The binder covered a largely helical surface of a STAS/SEC14 domain-containing protein from a Caldilineaceae bacterium. This surface ran from the acidic target residues E94, E97 and D100, across nonpolar V101, L104 and M122, to a loop bearing L127 and P129.

Target sequence: MTTIQLQAEVSLADLLQGVQHLDSSSLEQFADEVMLLRAKRRAPSLSTAETDLLREINQGLPESTRLRFRDLKGKRDAATLTPAEHEELLAIIEQVEMRDVERLQALTKLAAIRNVSVRQLMHQLGLLPKHHE

The binder was a nanobody, with this starting sequence: QVQLQESGGGLVQAGDSLRLSCTTSGSLSSNALIGWFRQAPGEEREFGASISRRGYTLYADSVKGRFTISRDNAKNTVYLQMNSLKAEDTAVYYCAAISSFLSRRNLLDLYWGQGTQVTVSS

Residues are numbered sequentially along each chain, not by an antibody scheme. All structures and outcomes here were predicted by a model and, though plausible, have not been checked by experiment. Each step made one change to the working design, the best so far, and was judged against it.

## Step 1: D109→N

With D109→N in CDR3, the modelled interface improved, and the change was kept. Aspartate had rested against target P129 and hydrogen-bonded to target H132, whereas asparagine only grazed P129. These contacts did not explain the gain, though removing a negative charge may have helped against an acidic target.

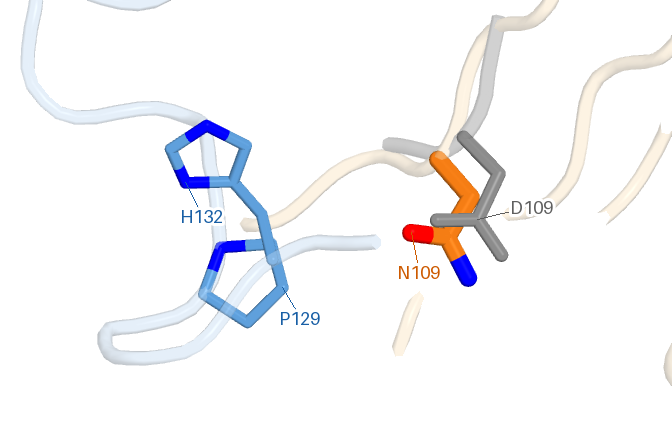
D109→N near target P129 and H132, with the old side chain in gray, the new one in orange and target residues in blue. In every panel, a dashed line is a polar contact in that particular model; some don't hold up in repeat predictions, and the text doesn't count them.

## Step 2: N106→G

N106→G in CDR3 came out behind in the prediction and was dropped. Glycine retained the backbone hydrogen bond to target R103 but lost asparagine's bond to target N58 and contact with target L127. The binder also shifted, losing contacts with target D32, R66 and F69. Glycine's flexibility may have loosened the loop.

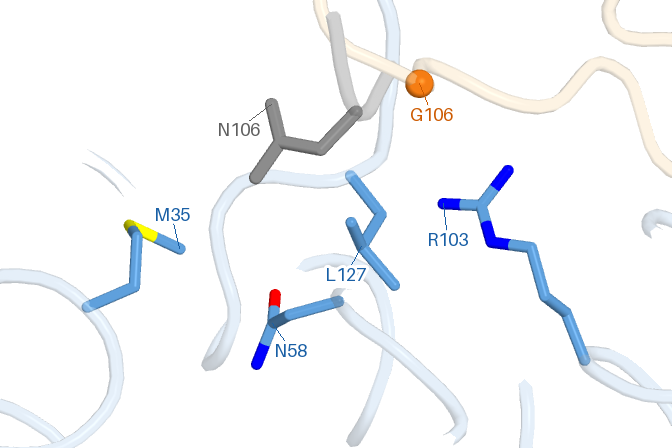
N106→G with target M35, N58, R103 and L127.

## Step 3: Y56→R

Predicted binding was improved by Y56→R in CDR2, which was carried forward. Tyrosine had only brushed target E97, while arginine formed a salt bridge with target E94. The pose shifted, bringing binder R54 against target E87 and L90 at the cost of CDR3 bonds to target D32 and R66. Positive charge probably suited this acidic patch.

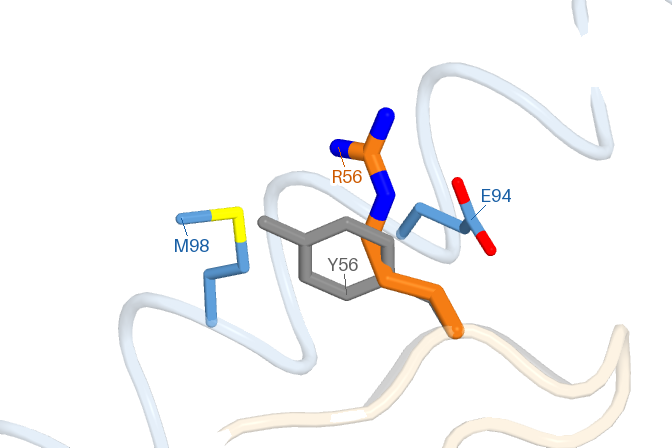
Y56→R beside target E94 and M98, with the old binder laid onto the new pose.

## Step 4: L102→F

L102→F in CDR3 reduced predicted binding, so leucine stayed. It had nestled among target L61, F69 and V96, of which phenylalanine reached only F69. Binder R54 also lost its hold on target E87 and L90. The rigid ring may have fitted this nonpolar patch less well than a branched chain.

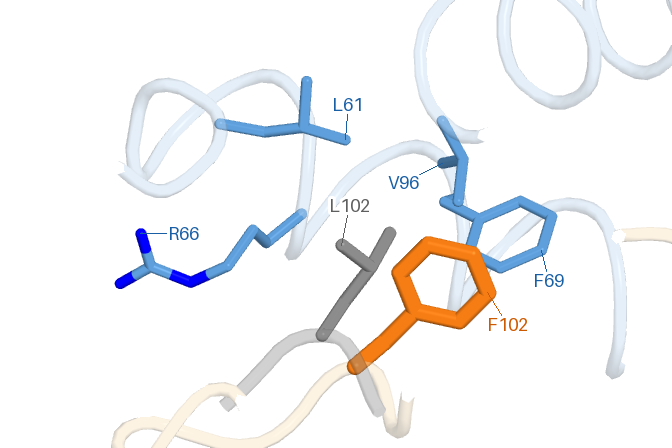
L102→F with target L61, R66, F69 and V96.

## Step 5: N106→G

When N106→G was tried again, now alongside binder R56, the modelled interface deteriorated sharply, and asparagine was retained. Both residues made the backbone hydrogen bond to target R103. Binder R54 lost its salt bridge to target E87, while binder R105 gained bridges to target E28 and D32. That exchange hardly explained so large a decline, and a looser CDR3 was again a possible cause.

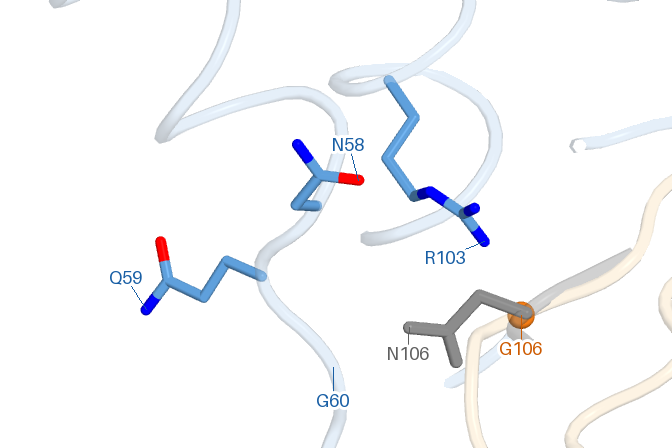
N106→G near target N58, Q59, G60 and R103.

## Step 6: S52→T

S52→T in CDR2 came out ahead in the prediction and entered the working design. Threonine preserved serine's hydrogen bond to target E94 and added packing against target E94 and E97. Its extra methyl group apparently filled useful space, even though binder R56 lost its salt bridge to target E94.

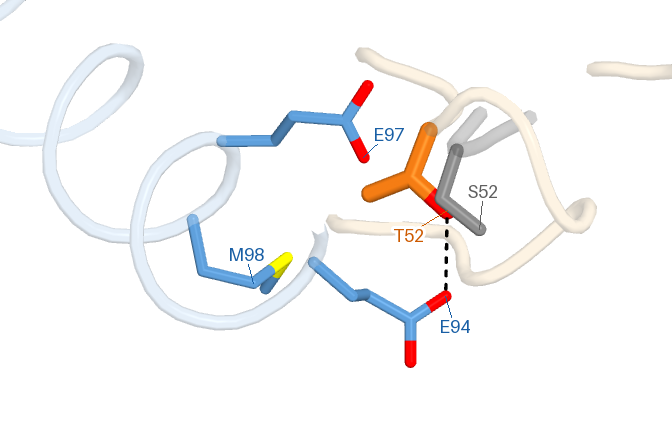
S52→T beside target E94, E97 and M98.

## Step 7: L58→V

Predicted binding was essentially unchanged by L58→V in CDR2, and leucine remained. Valine touched target V101 as well as target M98, leucine's partner. Elsewhere, binder E44 met target V116, but binder R54 lost a salt bridge to target E94. The gains and the loss may have cancelled.

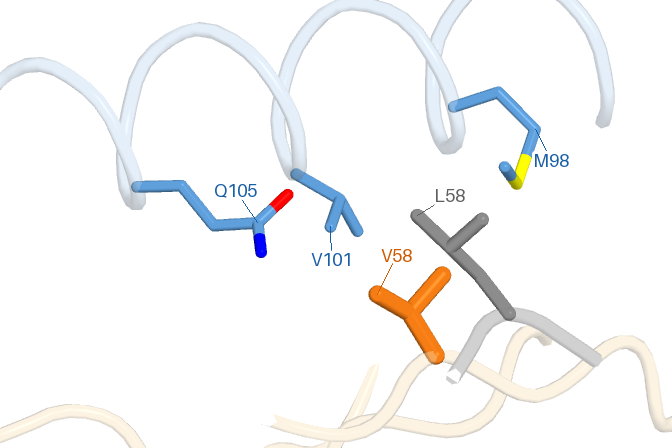
L58→V with target M98, V101 and Q105.

## Step 8: F101→I

F101→I in CDR3 came out about level in the prediction and was not adopted. Either side chain lay against target P129, suggesting that this contact did not require an aromatic ring.

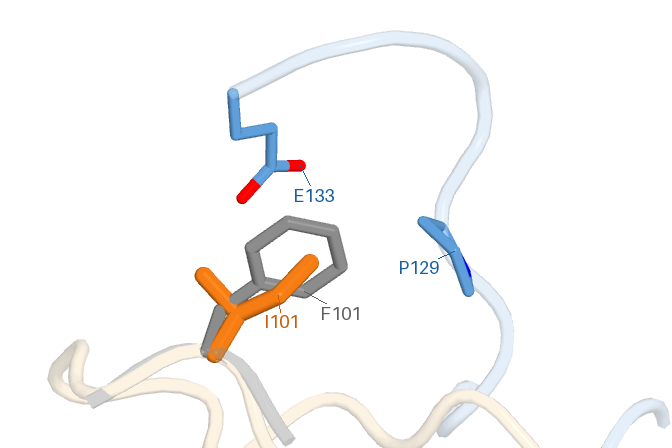
F101→I near target P129 and E133.

## Step 9: R53→E

R53→E in CDR2 made the design far less likely to bind, by the model, and was discarded. Arginine had engaged target E97 through packing, a salt bridge and a backbone hydrogen bond. Glutamate lost these and placed a negative charge beside that same acid. The likely repulsion seemed to disturb more distant packing too, as binder L33, F37 and F47 lost contact with target V101, T108 and Q105, respectively.

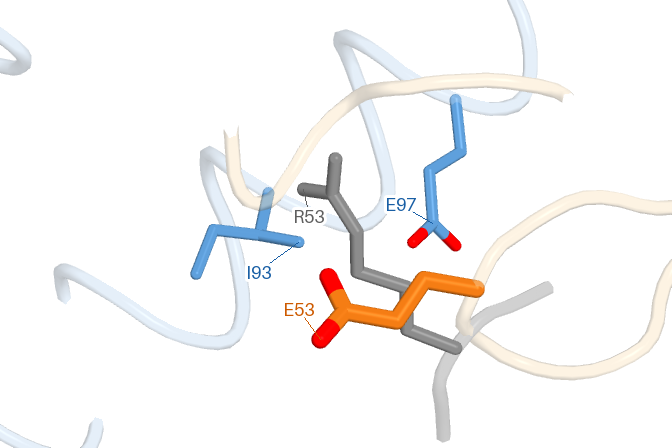
R53→E beside target I93 and E97.

## Step 10: L110→I

After L110→I in CDR3, the modelled interface held steady, and the working design kept leucine. Both isomers sat against target L104 and M122, so this nonpolar patch appeared tolerant of where the side chain branched.

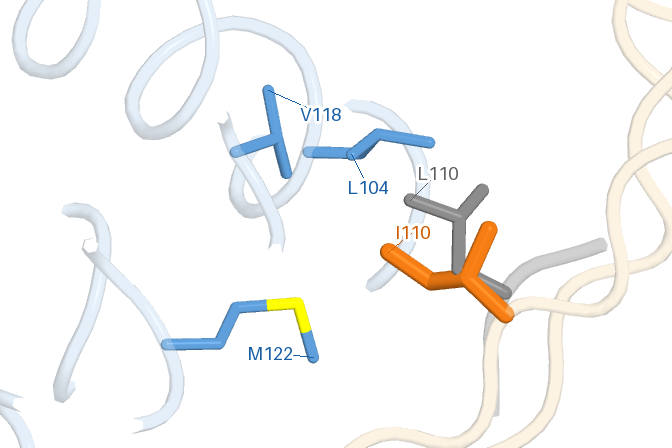
L110→I with target L104, V118 and M122.

## Step 11: S99→P

S99→P in CDR3 fell far behind in the prediction and was rejected. Serine had only skimmed target D100, and proline's own contacts were similarly faint. However, the pose shifted, and neighbouring binder S100 lost its backbone and side-chain hydrogen bonds to target D100, which bonded to the backbone of binder F101 instead. Proline restricts backbone geometry and probably reshaped the loop.

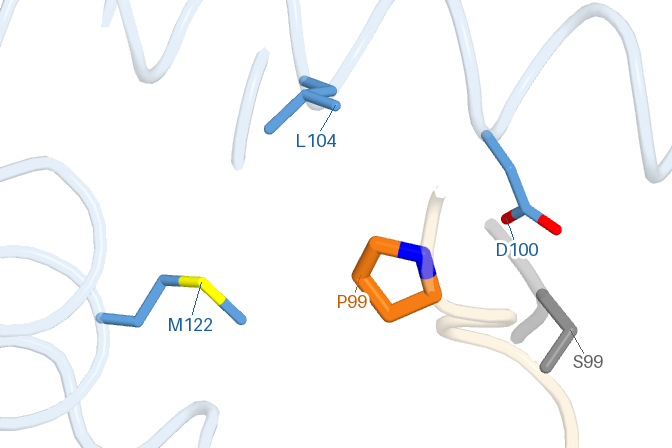
S99→P near target D100, L104 and M122.

## Step 12: L107→F

With L107→F in CDR3, the design was about as likely to bind, by the model, and leucine stayed. Phenylalanine extended the contact from target L127 to target L128 and P129, but binder F101 lost its own contact with that proline. One binder residue may simply have taken over from another.

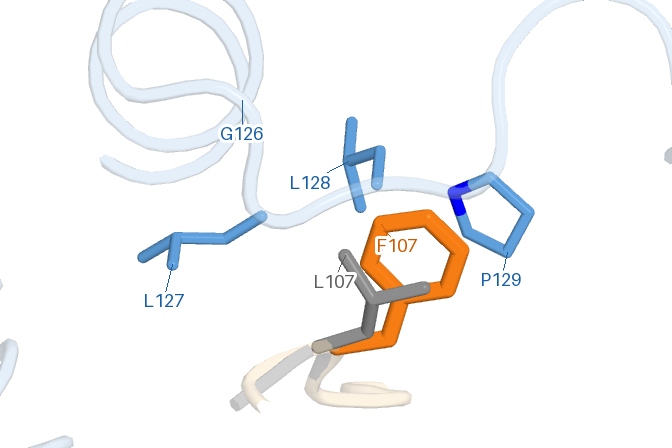
L107→F beside target G126, L127, L128 and P129.

## Step 13: R53→F

The modelled interface deteriorated with R53→F in CDR2, and arginine was retained. Phenylalanine kept the backbone hydrogen bond to target E97 but lost the salt bridge and packing. The decline was milder than with glutamate, consistent with losing an attraction without adding a repulsion.

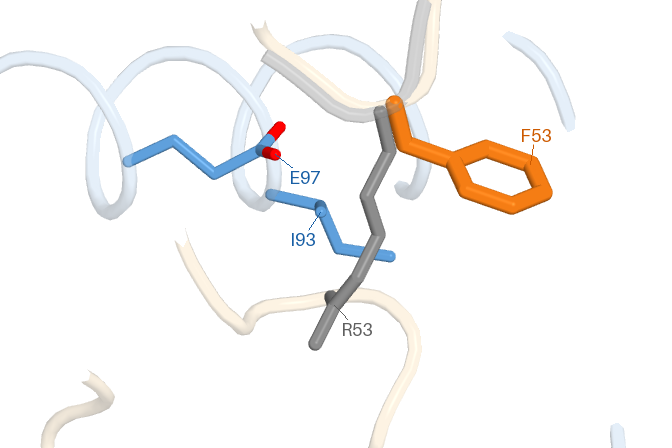
R53→F with target I93 and E97.

## Step 14: L108→S

L108→S in CDR3 greatly reduced predicted binding and was dropped. Leucine had packed against target D100 and M122 while its backbone hydrogen-bonded to that of target L127. Serine touched only target P129, and binder S100 lost its bonds to target D100. The larger, nonpolar side chain probably anchored this stretch of the loop.

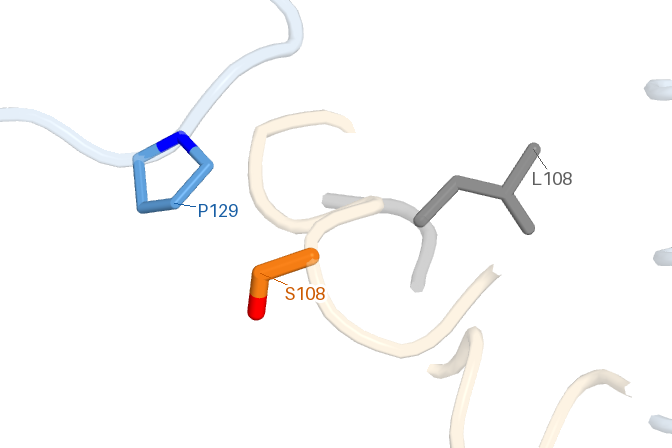
L108→S near target P129, with the old binder laid onto the new pose.

## Step 15: L33→T

L33→T in CDR1 made the design more likely to bind, by the model, and was kept. Leucine had lain against target E97 and V101. Threonine gave up the valine contact but both packed against and hydrogen-bonded to the glutamate. A small hydroxyl-bearing side chain seemed the better partner for this acid, although binder R54 lost its salt bridge to target E94.

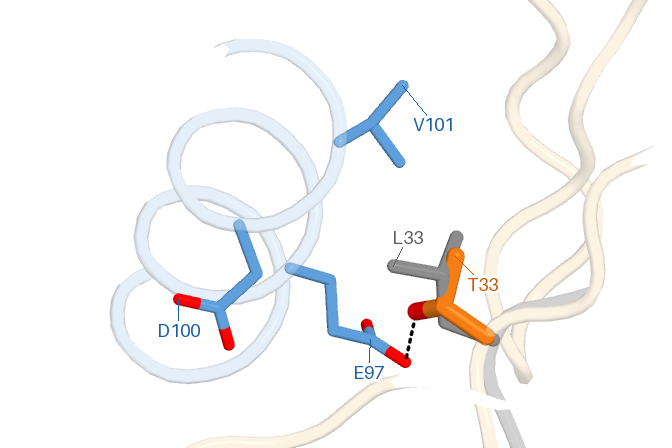
L33→T beside target E97, D100 and V101.

## The final design and the target's preferences

The best design carried L33→T/S52→T/Y56→R/D109→N. It came out far ahead of the start in the prediction, with a confidently modelled interface.

Final sequence: QVQLQESGGGLVQAGDSLRLSCTTSGSLSSNATIGWFRQAPGEEREFGASITRRGRTLYADSVKGRFTISRDNAKNTVYLQMNSLKAEDTAVYYCAAISSFLSRRNLLNLYWGQGTQVTVSS

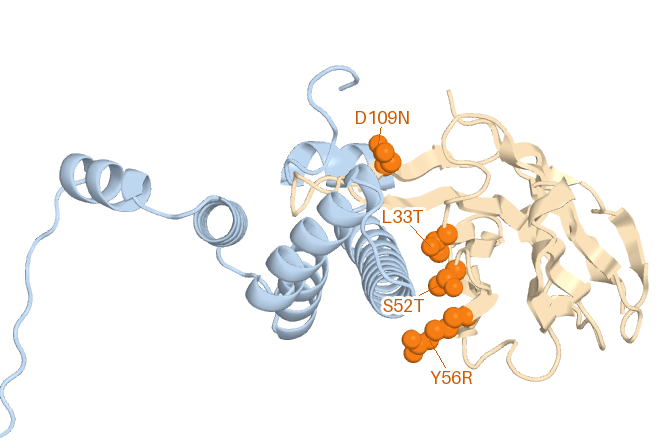
The final complex, with the target in pale blue, the binder in pale orange and the side chains of L33→T/S52→T/Y56→R/D109→N as orange spheres.

Along the target's acidic helix, the predictions favored hydroxyl groups and arginines. Binder T33 and T52 hydrogen-bonded to target E97 and E94, respectively, and binder S100 to target D100. Binder R54 paired with target E87, while binder R53 and R56 ended up lying against the helix without salt bridges. Elsewhere, binder R105 paired with target E28 and D32.

On the nonpolar patches, the predictions favored leucine at binder positions 102 and 108, and either leucine or isoleucine at 110. The binder's framework residues F37, F47 and W112 added packing but were never varied. Binder positions 58, 101 and 107 tolerated the nonpolar swaps tried, without benefit.

By the model, a binder for this surface should avoid negative charge at 53 and probably at 109, phenylalanine at 53 or 102, and serine in place of the leucine at 108. The predictions also favored preserving the shape of CDR3, with no proline at 99 and no glycine at 106.